# Side-chain substitutions in a nanobody against an OB-fold protein

The target was an OB-fold domain-containing protein from Mesorhizobium.

Target sequence: MQWVECSGNGRIYSYSVTRRGDPYAIAFVTLDEGPKMMTNIVDCPVDKIAIDQQVSVVFRDLEGVPTPMFRPSAAL

Starting nanobody, numbered sequentially along the chain: QVQLQESGGGLVQAGDSLRLSCTTSGSISDLVYVGWFRQAPGEEREFGASILFNVILLYADSVKGRFTISRDNAKNTVYLQMNSLKAEDTAVYYCAALTFDYSSGSGYEVYWGQGTQVTVSS

Folding the sequences together gives this model.
Amino acid sequence: MQWVECSGNGRIYSYSVTRRGDPYAIAFVTLDEGPKMMTNIVDCPVDKIAIDQQVSVVFRDLEGVPTPMFRPSAAL
Amino acid sequence: QVQLQESGGGLVQAGDSLRLSCTTSGSISDLVYVGWFRQAPGEEREFGASILFNVILLYADSVKGRFTISRDNAKNTVYLQMNSLKAEDTAVYYCAALTFDYSSGSGYEVYWGQGTQVTVSS
């Protein structure tokens, strides 16, 4: 098996927004490496999220586990 | 709910190799993350190695080049091959998994195994 250095980049394939309490977004992200994964979109107003938007991974701590979430790449 | 069980720990000499196994109750391909952490006596649990999205391998600097994480989807098992063991590798090794479920409220969920002791004598 080849090692794939994580680019951390992908595109939003589909998403939904949950508006109970504080709004948050769940998305399927197609990684540049090919796989799709379900994750949270963070650091983005929920009304600015778009299909095919370029996103990059950011790791957030959850119970000591570095948890992958995704944010807009263009936010830099 | 995911159940994780570690095995393969034991007492070895410095320089030896050891392989740990983490068997999951569900399919590994449904897991966002499966990884190995360790906790030495009196210390906080620290990251060791992981498989992210079934394809991306991450290693802590302290183990890179010596430890290799791998998986066998048919056996629902993730392995940690530990080579060139040192006394400072002595710890309880824990397997952890992340799932992502969009049923209400949580997104990510974390599951931990019970741990397996690795002791490296000098």

All structures and outcomes here were computed rather than measured, so every effect on binding is a prediction.

## 1. Positions 53, 58 and 98

The first mutant combined F to L at position 53, L to E at position 58 and L to G at position 98, and it ranked lower than the starting design. In CDR2, the binder's F53 had rested against target M37, P68 and F70, and its L58 against target F59. In CDR3, L98 had met target V65 and T67. The mutant could not be placed reliably, so a loss of hydrophobic packing was only a plausible cause.

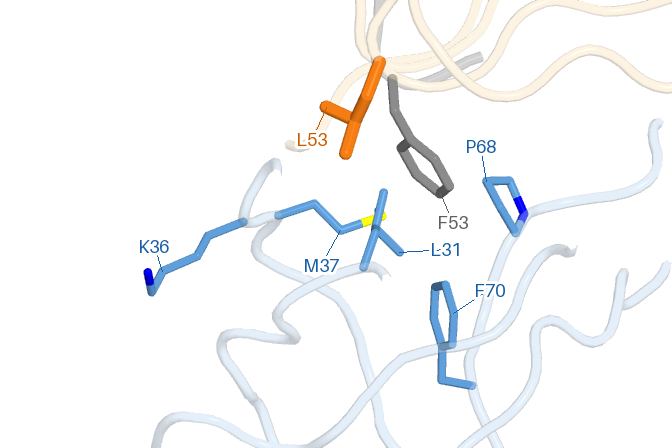
F to L at position 53, with the old side chain gray, the new one orange, and target residues including M37, P68 and F70 blue. Only one of the repeated predictions is pictured each time, with dashes for its possible hydrogen bonds; the discussion ignores those that don't recur across predictions.

## 2. Position 52

Changing L to I at position 52, in CDR2, left the ranking about the same. Both isomers lay against target F59 and P68, suggesting that either shape suited this nonpolar patch. The parent sequence was kept.

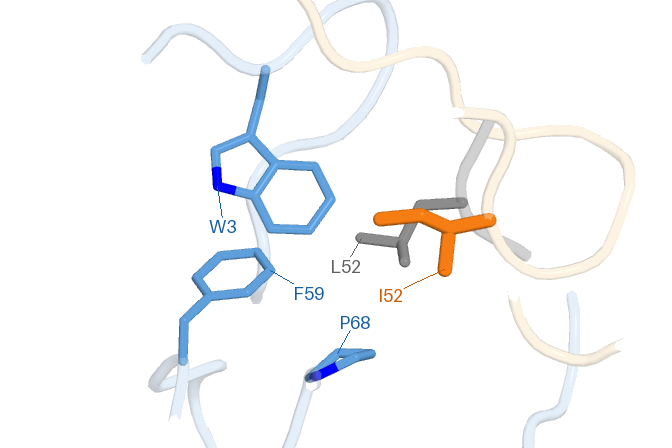
L to I at position 52, beside target W3, F59 and P68.

## 3. Position 110

With V to I at position 110, the mutant ranked roughly level with the parent sequence and was set aside. This CDR3 valine had touched target L62, E63 and V65. No dependable model of the complex emerged to show where isoleucine's extra carbon went.

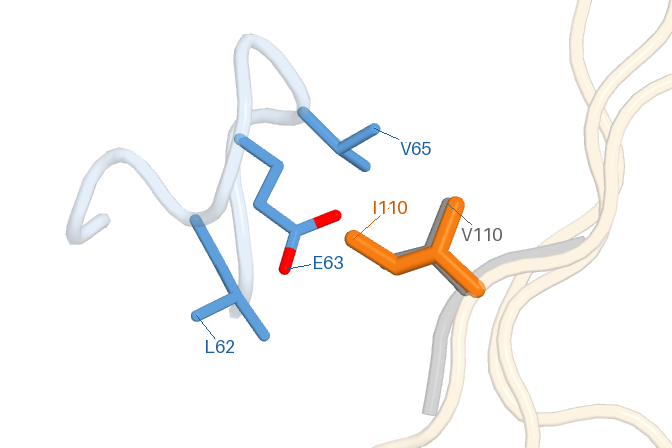
V to I at position 110, with target L62, E63 and V65.

## 4. Positions 32, 56 and 102

Together, V to T at position 32, I to M at position 56 and Y to I at position 102 ranked higher, and all three entered the parent sequence.

In CDR2, I56 had reached only target C6, whereas the longer, flexible methionine also reached V57 and F59. In CDR1, residue 32 lost a faint contact with target P68, and in CDR3, residue 102 kept target I26 but lost M38. Binder L52 also gained target M37, and binder F53 gained target P35. Fuller hydrophobic packing may have helped, but this mutant did not separate the substitutions.

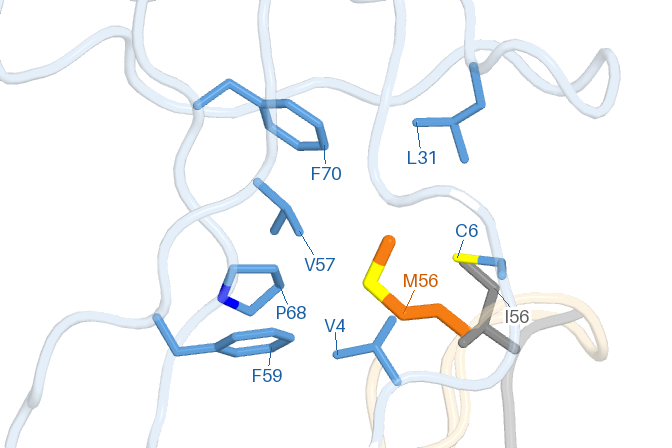
I to M at position 56, among target residues including C6, V57 and F59.

## 5. Position 108

Substituting Y to R at position 108 sent the design far lower in the ranking. The CDR3 tyrosine had packed against target T39, T67 and M69 and hydrogen-bonded to T39 and the P68 backbone. The mutant gave no trustworthy binding geometry. A flexible, charged arginine probably could not replace a flat ring that both packed and held a hydroxyl in place.

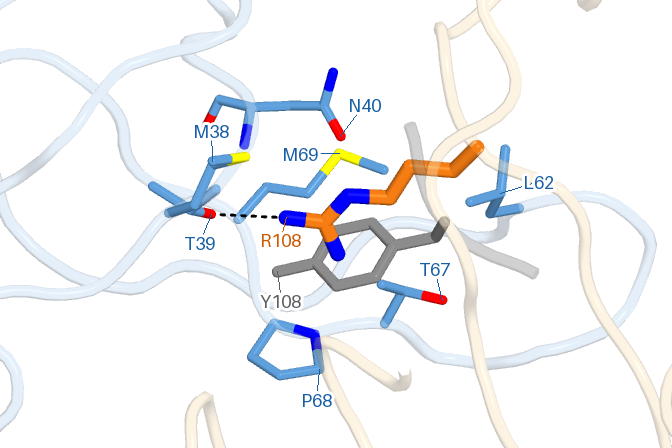
Y to R at position 108, near target T39, T67, P68 and M69.

## 6. Position 52

On the updated parent sequence, L to I at position 52 ranked higher and was carried forward. Here leucine had contacted target M37, while isoleucine lay against F59 and P68. Binder F53 traded target P35 for P68 and F70, and binder Y33 gained target P66, although binder F47 and V110 lost target P66 and V65, respectively. The substitution had been neutral in mutant 2, so its value apparently depended on the surrounding residues.

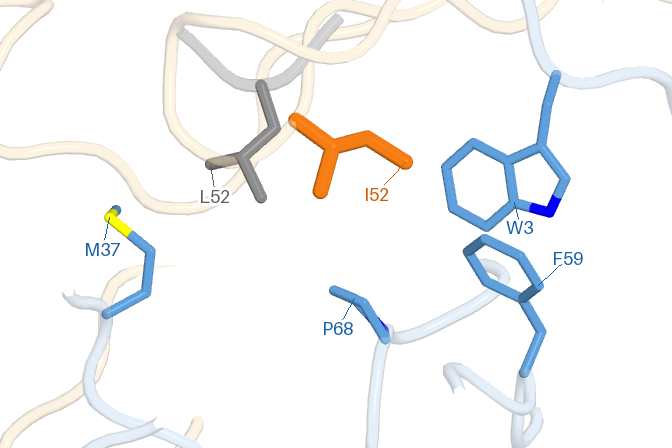
L to I at position 52, with target W3, M37, F59 and P68.

## 7. Positions 55, 102 and 108

A mutant carrying V to L at position 55, I to T at position 102 and Y to H at position 108 ranked far lower. Binder residue 55, in CDR2, still met target P35, while residue 102 kept target I26 but lost M38, which it had reached in the current parent sequence. Binder H108 touched only target L62, with none of tyrosine's hydrogen bonds, and packing thinned in CDR1 and CDR2. Given mutant 5, losing Y108 was the likeliest cause, though it was not isolated here.

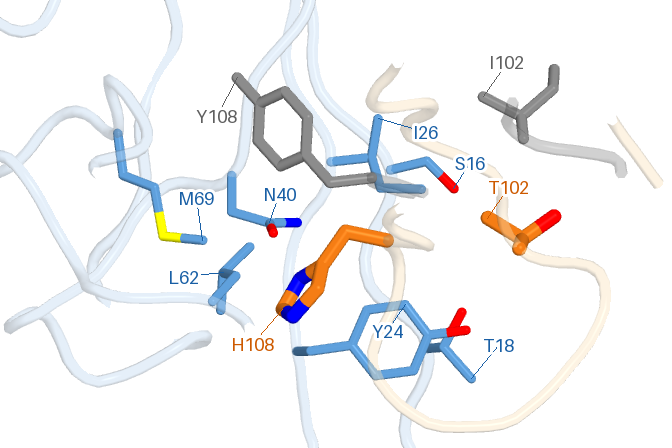
Y to H at position 108 and I to T at position 102, with target residues including I26, L62 and M69.

## 8. Position 53

On its own, F to R at position 53 ranked far lower than the parent sequence. Phenylalanine had sat in a hydrophobic cluster formed by target L31, M37, P68 and F70. In this version of the binder, placing a charge there may have been costly, but the modelled complex was too uncertain to confirm that.

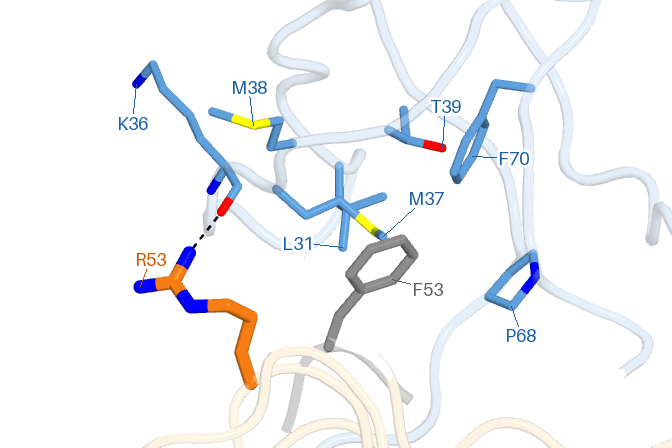
F to R at position 53, near target L31, M37, P68 and F70.

## 9. Positions 33 and 57

Pairing Y to F at position 33 with L to P at position 57 gave a lower-ranking mutant. In CDR1, phenylalanine preserved tyrosine's contacts with target V65 and P66. In CDR2, L57 had packed against target V4 and shared a backbone hydrogen bond with it, whereas proline made no lasting contact. Binder F47 and L58 also shifted from target M1 to P66. Proline lacks an amide hydrogen and restricts the backbone, so it probably disrupted pairing with the target strand.

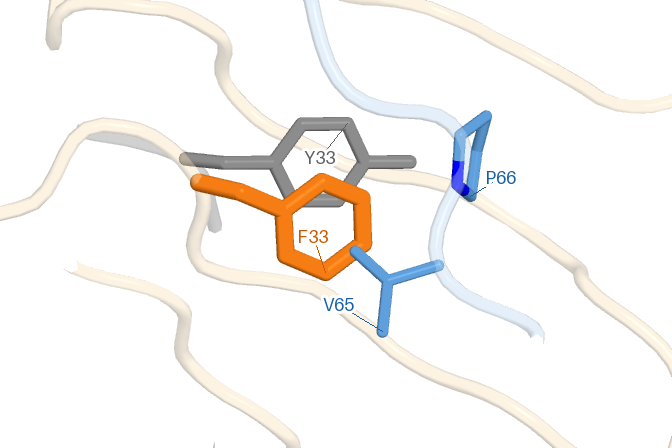
Y to F at position 33, beside target V65 and P66.

## 10. Positions 33, 102 and 110

This mutant introduced Y to L at position 33, I to P at position 102 and V to P at position 110. It ranked far lower. The original residues had met target V65 and P66, I26 and M38, and L62 and E63, respectively. No reliable complex was predicted, and although two prolines could well have distorted CDR3, no single substitution could be blamed.

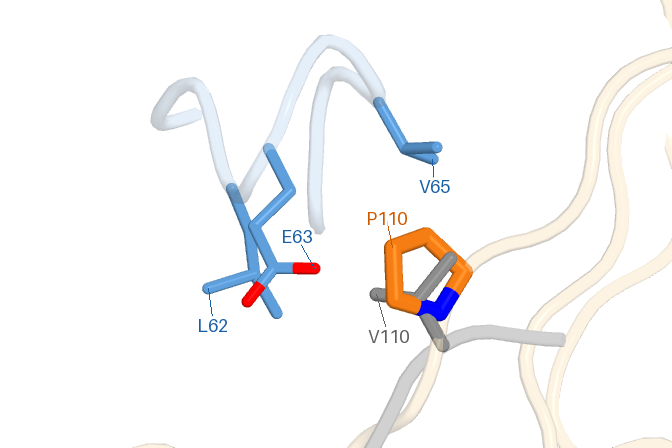
V to P at position 110, with target L62, E63 and V65.

## 11. Position 32

Reverting T to V at position 32 ranked lower, so threonine stayed. Both side chains only grazed target P68, and direct contacts did not explain the difference. Elsewhere, binder Y33, F53 and Y108 lost packing with target P66, L31 and P68, respectively, hinting that threonine helped indirectly through loop placement.

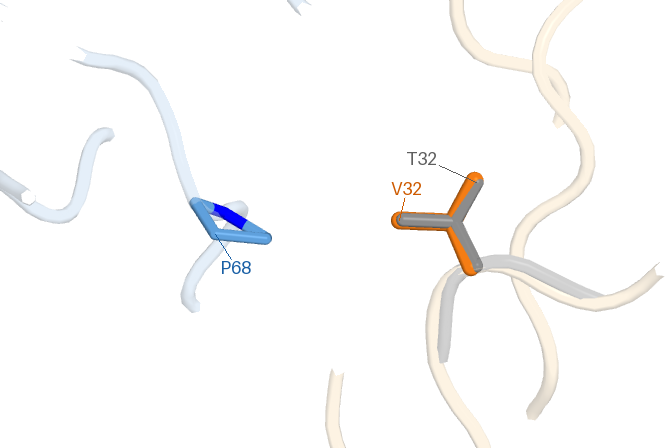
T to V at position 32, next to target P68.

## 12. Positions 53 and 57

When F to Y at position 53 accompanied L to P at position 57, the design ranked far lower. Binder Y53 retained only M37 of the target's hydrophobic cluster, and binder P57 lost the backbone bond to target V4, merely brushing W3. Despite some new packing elsewhere, binder Y108 also lost its hydrogen bond to target T39. The drop exceeded that of mutant 9, which shared the proline, suggesting that the added hydroxyl fitted poorly.

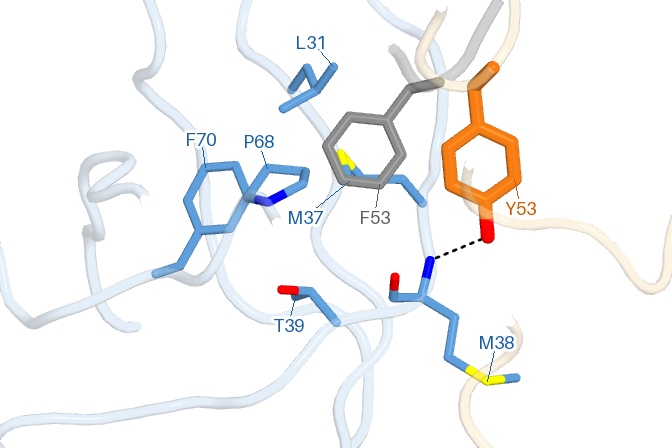
F to Y at position 53, near target L31, M37, P68 and F70.

## 13. Positions 32, 59 and 108

The combination of T to Y at position 32, Y to L at position 59 and Y to W at position 108 ranked far lower. Binder Y32 gained packing with target M38 and P68 and a hydrogen bond to the M38 backbone, while residue 59, in CDR2, still touched target V4. Binder W108 bonded to target N40 and lay against L62 and T67, giving up the bonds to T39 and P68. The new contacts apparently could not make up for those lost here and in the other loops.

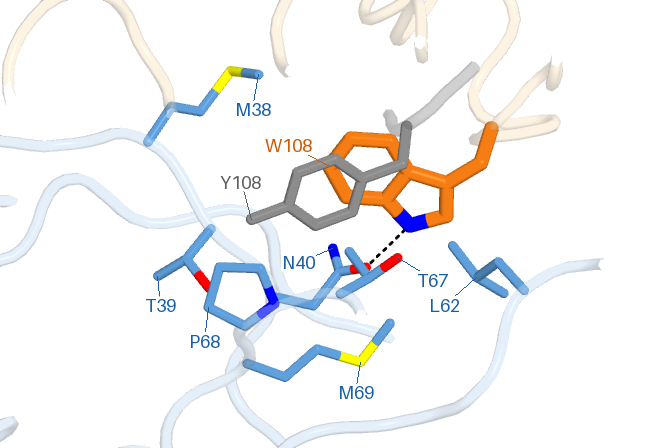
Y to W at position 108, with target residues including T39, N40, L62 and T67.

## 14. Position 33

The single substitution Y to P at position 33 ranked far lower. Tyrosine had leaned on target V65 and P66, and the mutant's position on the target was unresolved. Proline both removed the ring and constrained the CDR1 backbone, which may have bent the loop out of shape.

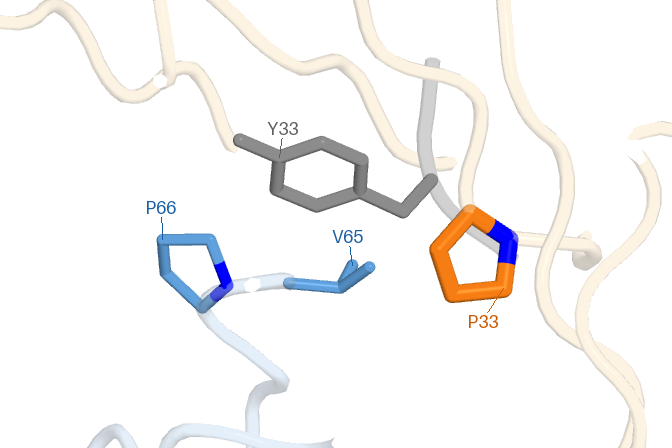
Y to P at position 33, beside target V65 and P66.

## 15. Position 33

With Y to A at position 33, the mutant ranked higher and became the parent sequence. Alanine gave up tyrosine's contacts with target V65 and P66. However, binder F47 and L58 now reached target P66, and binder M56 reached target F59, while binder L98 and V110 lost target V65 and E63, respectively. Removing the ring may have let neighbouring residues settle closer. Proline's penalty therefore probably came from its backbone effects.

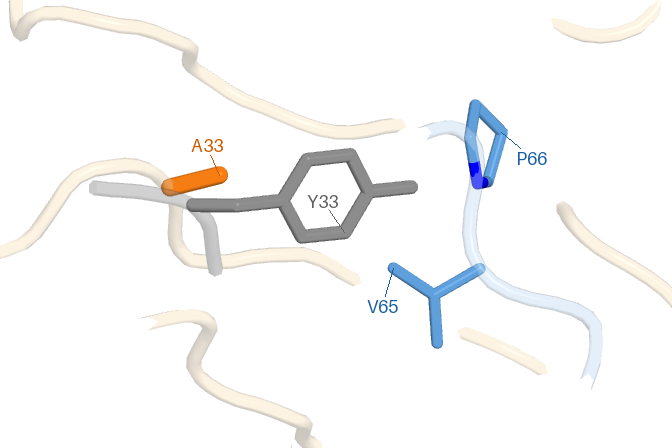
Y to A at position 33, beside target V65 and P66.

## 16. Positions 53 and 110

Combining F to R at position 53 with V to I at position 110 moved the design higher in the ranking, and both were kept. Binder R53 lost target P68 and F70 but still lay along L31 and M37, and it hydrogen-bonded to the K36 backbone. Binder I110 added target E63 to valine's contacts with L62 and V65. Binder V55 gained target E33, while binder T32 and I52 lost target P68.

Separately, these substitutions had ranked far lower (mutant 8) and about level (mutant 3). Binder A33, I110 or both may have allowed arginine to rest its aliphatic stem on nonpolar surface while its charged tip found a partner.

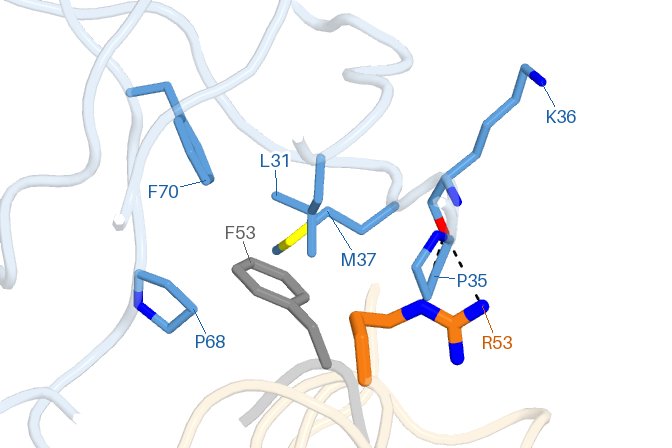
F to R at position 53, with target residues including L31, K36 and M37.

## The final design and what the target favors

Mutant 16 was the best overall and ranked far higher than the starting design, with a confidently predicted interface. Its new residues were T32, A33, I52, R53, M56, I102 and I110.

Final sequence: QVQLQESGGGLVQAGDSLRLSCTTSGSISDLTAVGWFRQAPGEEREFGASIIRNVMLLYADSVKGRFTISRDNAKNTVYLQMNSLKAEDTAVYYCAALTFDISSGSGYEIYWGQGTQVTVSS

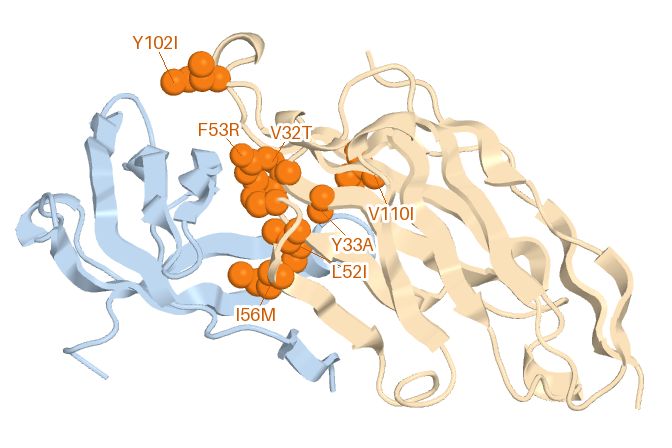
The final complex, with the target pale blue, the binder pale orange and side chains that differ from the start as orange spheres.

In CDR3, the predictions favored tyrosine at position 108, hydrogen-bonded to target T39 and the P68 backbone. Hydrophobic binder residues surrounded it: F100, never varied, against target I26 and M38 through N40, I102 against target I26, and I110 against target L62, E63 and V65.

In CDR2, they favored isoleucine at 52 against target M37 and F59, and methionine at 56 against target V4, C6 and V57, though methionine was never tested alone. Binder L57 and Y59 paired through their backbones with target E5 and W3. Position 53 suited a side chain able to cover target L31 and M37: phenylalanine, or arginine in the presence of binder A33 and I110.

In CDR1, they favored threonine at 32 and a small alanine at 33, leaving the binder's framework aromatics F37, F47 and W112 to cover target V65 and P66.

The predictions disfavored every mutant that replaced binder Y108, put leucine or tyrosine at 53, or introduced proline at 33, 57, 102 or 110, although many of these substitutions were tested only in combination.